Minibinder design against a bacterial CoA pyrophosphatase

Target sequence: MNLFEKIELHLGNHQNIIRFGSPLDFRSAATLLPFYEQNGELQIIYIQRAKSFLPDGREAAHSGQIAFPGGKIENGETELEAAIREAEEEINLEEKDFTIVGKLGEFSTHVSGFLTHIFLARIDGEPDLKMCEDEVADIVAVPVDALLDLHRPELDAHNWVNVMKLHYHWQVPMTGKEICIWGMTGRATWCLLEMLNEIGF

Starting binder: MKIEFLPEIKDGKLTVLLILEVDGKESKASKTTKIKNEKEKKDKIKEILDEFSKNKNEDIKKMAKALAENLDEILKAD

Co-folded model of the target and the binder:
């Protein structure tokens, strides 16, 4: 089996269910985790959220945070439909340019109160990614090998609180820009890397 | 993998549910107690987690201990 067939098979038999808080407190959201191979290297697409500020001048929650493309599930949408819609709206990633390979899982946030459904999408070719100026400050491709170099495989389900504290610090080689992947996005990244290790990537 | 930590208040009662699935084996602990208001929530959660830290199930014991030791950070985490 090729890499993508292994991922599909794994996600067909396994999903992560990571929930903290009451089910009645969660608002539903969905994200797309886009990835592609270029010159034998696997890349993950993240976005950086635009900065936003409260009326008192304090920075809003999630302002400038590294995330997967995504947002709230709208009335009448499935989780998958919401993930696909948000990827097009936020980064111009059109459905024709990717294939859904499976669902990574469901991940809750404590303070913001979302339950987020995360879908892996293989990008086919090279789509013309464009930022939605009001919501997205940057689109960042992060090599999986760089994330694997930072991976903490000694963490596990019993000490999940330490996974919750993970910060993936990475400097973009071409520009010197520093990013940090943390929070729910960090936890989902950790679960993705665990899957890649399990399938022998 | 499955990890659930679900403190829920309903009808004047706090229920704390822990679920952990490792290698296809599910471990679960639950306790319900009366609660007067939201201000008591954190202290009551900690009391219940301290109880679960003495559970016979080693997975529940380890999870509950880690949650109790880091409760403030967990309740602030996104």
């Amino acid at each position: 089996m090729n890499l993508f067939e292994k991922i599909e098979l794994h996600l067909g038999n396994h999903q992560n269910i990571i929930r903290f808080g009451s089910p009645l407190d969660f608002r539903s959201a969905a994200t797309l985790l886009p990835f592609y191979e270029q010159n034998g290297e696997l890349q993950i697409i993240y976005i950086q959220r635009a900065k936003s500020f409260l009326p008192d001048g304090r920075e809003a929650a999630h302002s400038g945070q590294i995330a997967f493309p995504g947002g709230k599930i709208e009335n009448g949408e499935t989780e998958l439909e919401a993930a696909i819609r948000e990827a097009e709206e936020e980064i111009n990633l059109e459905e024709k340019d990717f294939t859904i390979v499976g669902k990574l899982g469901e991940f809750s946030t404590h303070v913001s109160g979302f339950l987020t459904h995360i879908f892996l999408a293989r990008i086919d070719g090279e789509p013309d990614l464009k930022m939605c100026e009001d919501e997205v400050a940057d689109i960042v491709a992060v090599p999986v090998d760089a994330l694997l170099d930072l991976h903490r495989p000694e963490l596990d389900a019993h000490n999940w609180v330490n996974v919750m504290k993970l910060h993936y610090h990475w400097q973009v080689p071409m520009t010197g820009k520093e990013i940090c992947i943390w929070g729910m996005t960090g936890r989902a990244t950790w679960c993705l890397l665990e899957m890649l290790n399990e399938i022998g990537f | 993998m499955k990890i659930e930590f679900l403190p829920e208040i309903k009808d004047g009662k706090l229920t704390v549910l822990l679920i952990l699935e490792v290698d296809g084996k599910e471990s679960k602990a639950s306790k319900t107690t009366k609660i007067k208001n939201e201000k008591e929530k954190k202290d009551k959660i900690k009391e219940i987690l301290d109880e679960f830290s003495k559970n016979k199930n080693e997975d529940i014991k380890k999870m509950a201990k880690a949650l109790a030791e880091n409760l403030d950070e967990i309740l602030k985490a996104d």

All structures and binding outcomes here are computed predictions, untested by experiment.

1. A66→L/I74→V is expected to be a stronger binder than the starting design. In the binder's second helix, leucine keeps alanine's contact with target V161 and also reaches N159, perhaps filling spare room. The smaller V74 trades target F20, V161 and M164 for W160. Either mutation could explain the gain, and the pair becomes the incumbent.

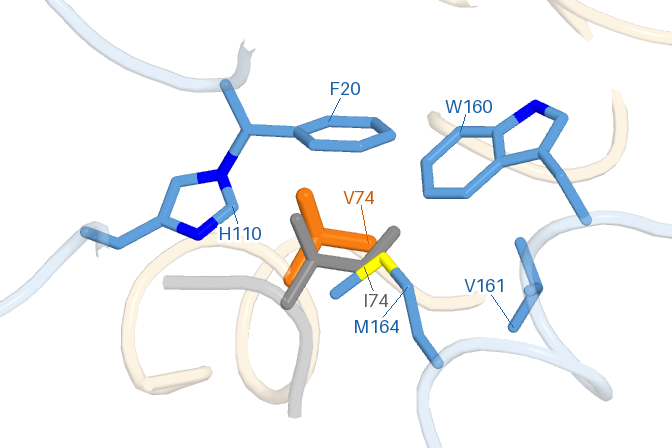
I74→V near target F20, W160 and M164, with the old side chain gray, the new one orange and target residues blue. Here and below, any dashes link polar atoms that lie close in one sampled model; the text follows the consensus of the predictions, so the two can differ.

2. K2→L/L6→R/L20→H is expected to bind more weakly than the incumbent. On the binder's first strand, L2 meets target I17 as lysine did. Position 6 had rested against target R19, and arginine there puts two positive charges close together, a plausible cost. H20, on the second strand, adds a contact with target H158, but the variant is dropped.

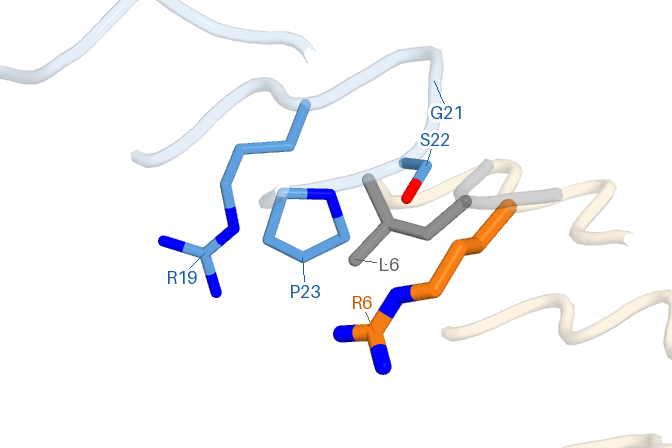
L6→R beside target R19 and P23.

3. With L67→F/V74→I/A77→L, a weaker binder is expected. Binder F67 adds target F20 to its contact with W160, and L77 in the tail reaches target M164. However, I74 leaves target W160 and only grazes its neighbors, while binder I3 loses target F20. The extra bulk may disturb the fit, and the incumbent stays.

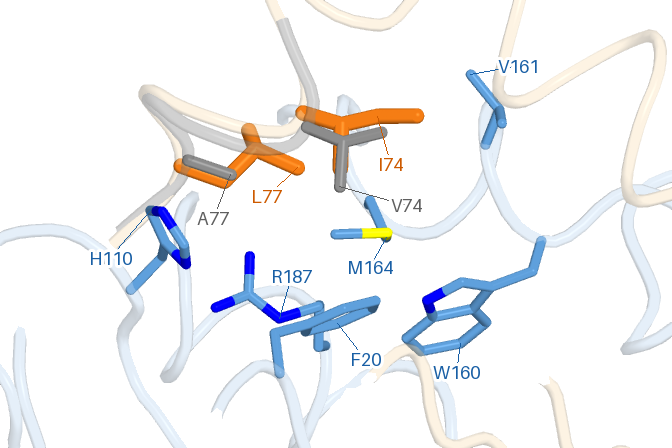
A77→L and V74→I near target H110, W160 and M164.

4. V22→A/M63→F is expected to be a stronger binder and takes over as incumbent. Alanine on the second strand gives up valine's contacts with target A157 and H158. In the second helix, M63 hardly reached target W160, whereas F63 lies against target F20. Binder V74 also gains target F20 and V161, so the hydrophobic faces may fit together better.

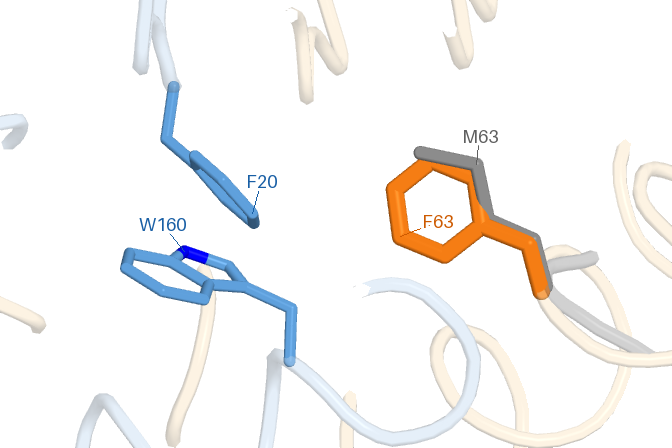
M63→F with target F20 and W160.

5. E8→S/L66→M/D78→K is expected to be a much stronger binder. S8 retains the contact with target L24. Flexible M66 keeps target V161 and exchanges N159 for H158 and W160. At the C-terminus, K78 abandons aspartate's hydrogen bonds to target H62 and the H110–S112 loop and lies against W182, while its backbone still bonds to M184 and R187. Better nonpolar packing may outweigh the lost bonds, though no mutation is isolated. All three are carried forward.

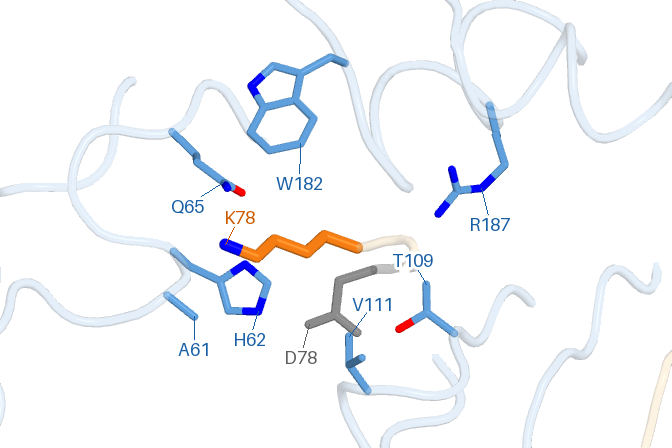
D78→K among target H62, V111, W182 and R187.

6. A much weaker binder is expected from L20→I/E73→D/L75→F, which is discarded. The shorter D73 loses glutamate's salt bridge to target K165 and its contact with V161. F75 only brushes target H110, where leucine had fitted snugly. Binder I20 reaches target W160, but the whole binder shifts and M1 loses its backbone bond to target Q15.

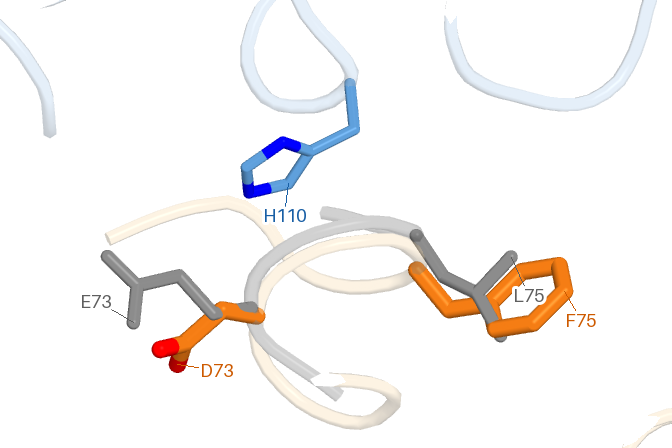
E73→D and L75→F near target H110, with the old binder overlaid on the new pose.

7. E4→Y/D59→L is also expected to be a much weaker binder than the incumbent. Y4 still touches target I17 and R19 but cannot form glutamate's salt bridge with R19. L59, in the second helix, stays beside target H158 without aspartate's hydrogen bond. Nonpolar contact seems a poor substitute for one or both of these interactions.

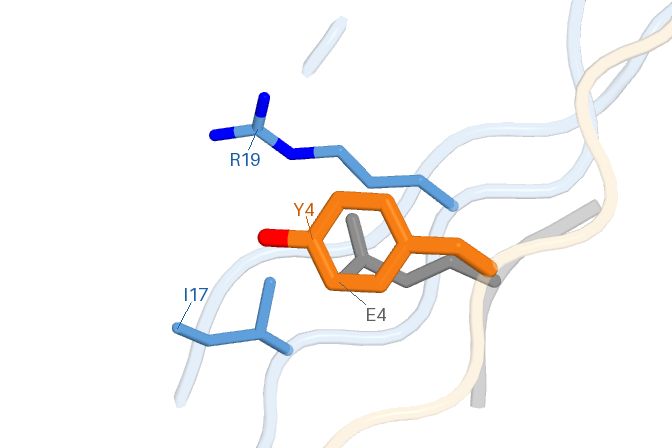
E4→Y beside target I17 and R19.

8. For K2→A/L67→F, the expectation is much weaker binding. Alanine nearly loses the contact that lysine's long chain made with target I17. F67 engages target F20 more fully than leucine did, yet binder I3, F5 and S8 each lose a contact. As in variant 3, a ring at 67 may unsettle the first strand.

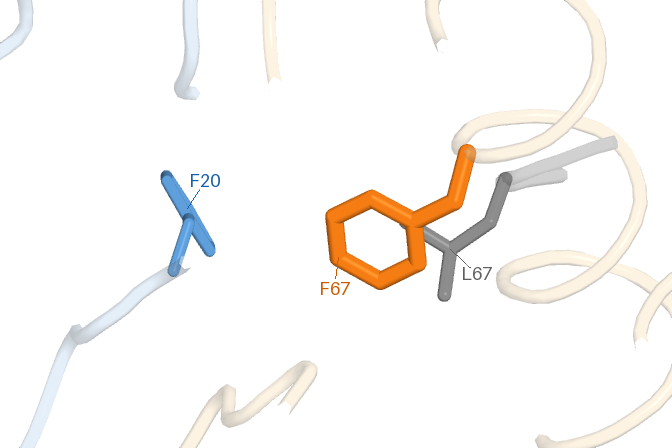
L67→F next to target F20.

9. F5→W/M66→Q is expected to be a much weaker binder. W5 preserves the backbone hydrogen bonds to target R19 and G21 and the contact with F20, but loses H110. Q66 hydrogen-bonds to target W160 and leaves H158, while binder M1 loses target I18 and W160. The larger ring, the polar amide or both may suit this hydrophobic surface poorly.

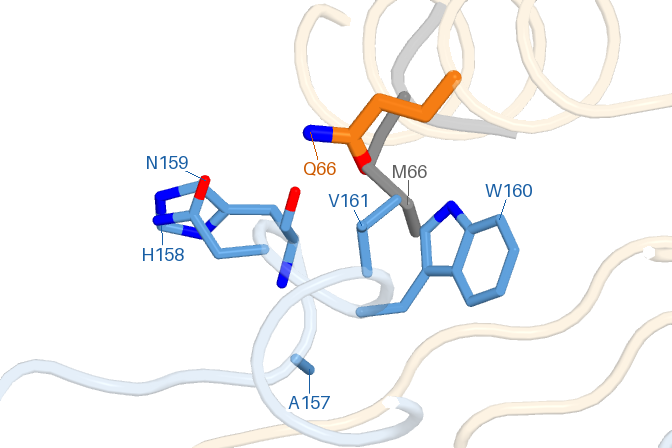
M66→Q beside target H158, W160 and V161.

10. M66→Q/E73→D is expected to give a weaker binder, so the incumbent stands. Here Q66 bonds to the backbone of target H158 and keeps V161, but loses W160. D73 again fails to form the salt bridge with target K165. The milder decline suggests that the other mutations in variants 6 and 9 carried costs of their own.

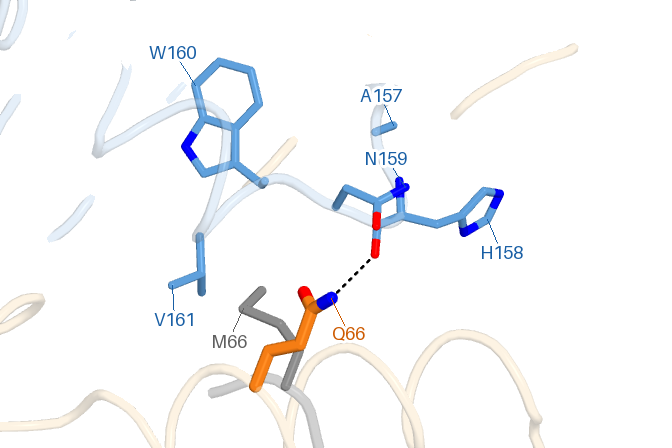
M66→Q near target H158, W160 and V161.

11. Much weaker binding is expected with E4→S/I9→K. Short, neutral S4 loses target I17 and the salt bridge to R19. Binder position 9 scarcely meets target L24 with either side chain. Together with variant 7, this points to the glutamate, although lysine could also disturb the binder's own strand.

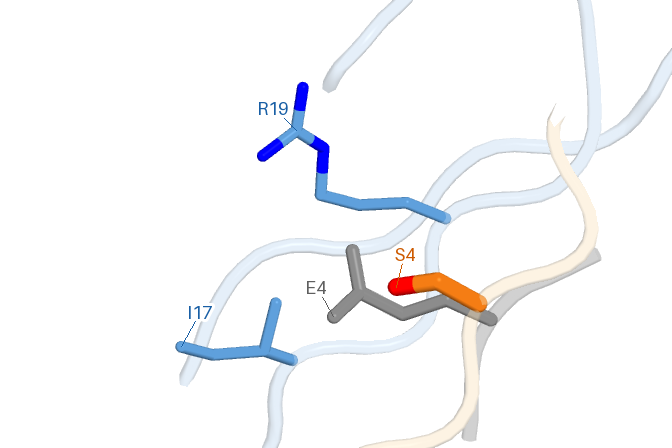
E4→S with target I17 and R19.

12. F5→Q/M66→Q is expected to be a much weaker binder. No reliable binding arrangement emerges, so new contacts cannot be described. The mutations remove the ring that met target F20 and H110 and the methionine that met H158, W160 and V161. Since Q66 allowed a defined complex in variants 9 and 10, losing F5 is the likelier cause.

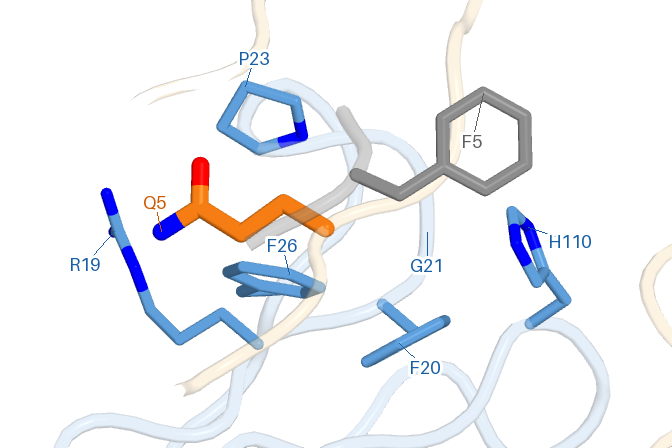
F5→Q near target F20 and H110, with the variant overlaid on the earlier pose.

13. K62→M/V74→I is likewise expected to be a much weaker binder. In the second helix, M62 adds target W160 to lysine's contact with H158, while I74 keeps target F20 but loses M164. The binder shifts, and M1 loses target Q15, I18 and W160. The new helix contacts may come at the first strand's expense.

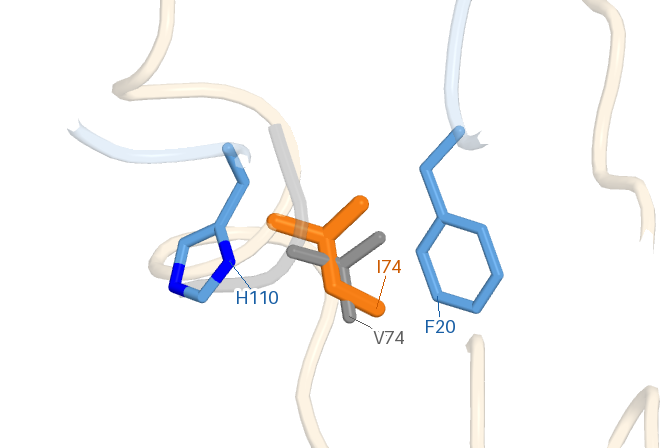
V74→I near target F20 and H110, with the old binder overlaid on the new pose.

14. Reverting two positions with S8→E/F63→M is expected to make a much weaker binder. E8 only skims target L24, which serine contacted, and M63 loses even phenylalanine's light touch on target F20, A157 and H158. Binder F5, K10 and E73 also lose contacts. These modest changes do not fully explain so large a decline.

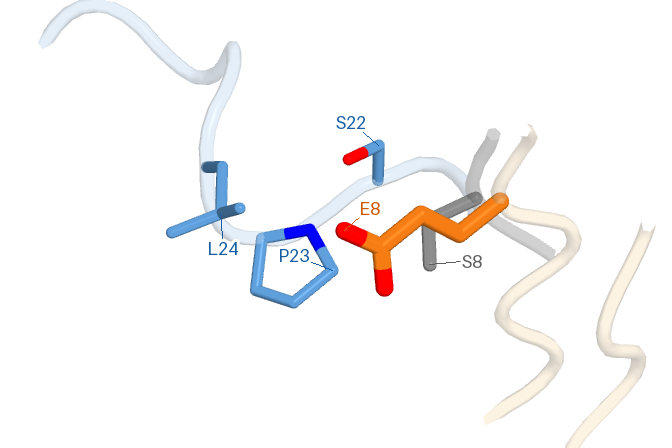
S8→E beside target S22, P23 and L24.

15. F5→S/I9→F is expected to be a much weaker binder, and the model cannot place it on the target with confidence. Serine removes the ring that contacted target F20 and H110, whereas binder I9 had been marginal to the interface. As in variant 12, losing the aromatic side chain at 5 is the probable cause.

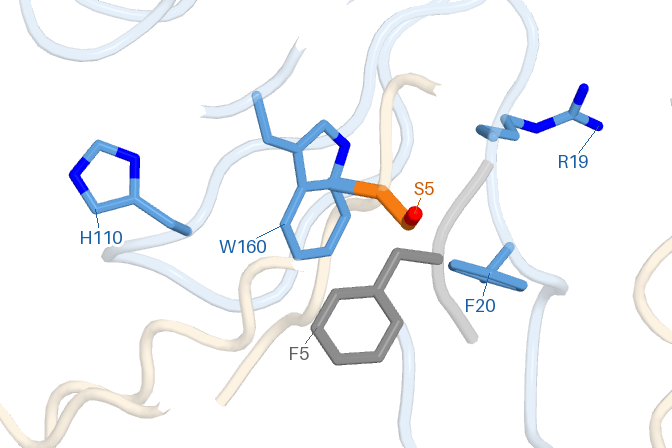
F5→S near target R19, F20 and H110.

The best design is variant 5, which carries E8→S/V22→A/M63→F/A66→M/I74→V/D78→K. It has a confidently predicted interface and is expected to be a much stronger binder than the starting design.

Final binder: MKIEFLPSIKDGKLTVLLILEADGKESKASKTTKIKNEKEKKDKIKEILDEFSKNKNEDIKKFAKMLAENLDEVLKAK

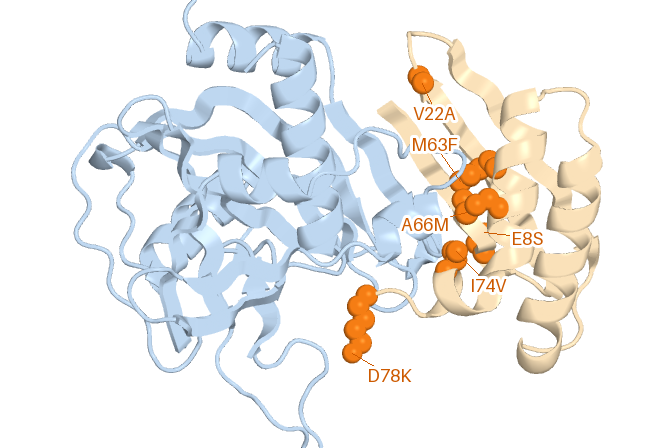
The final complex, with the target pale blue, the binder pale orange and side chains changed from the start as orange spheres.

The predictions favor a binder whose first strand pairs backbone to backbone with target Q15–G21. On that strand, M1 and I3 supply hydrophobic contacts to target I18 and W160, phenylalanine at 5 meets target F20 and H110, and glutamate at 4 pairs with target R19. The second helix does best with methionine at 66 against target W160 and V161, compact valine at 74, leucine at 75 and phenylalanine at 63. Its polar anchors are D59 to target H158 and a full-length glutamate at 73 to target K165. Serine at 8 and lysine at 78 complete the favored combination.

Every mutation was made alongside others, so these preferences are inferences. The predictions argue against replacing binder F5, removing the acid at 4, placing arginine at 6 beside target R19, using glutamine at 66, shortening E73 or adding bulk at 67 and 74.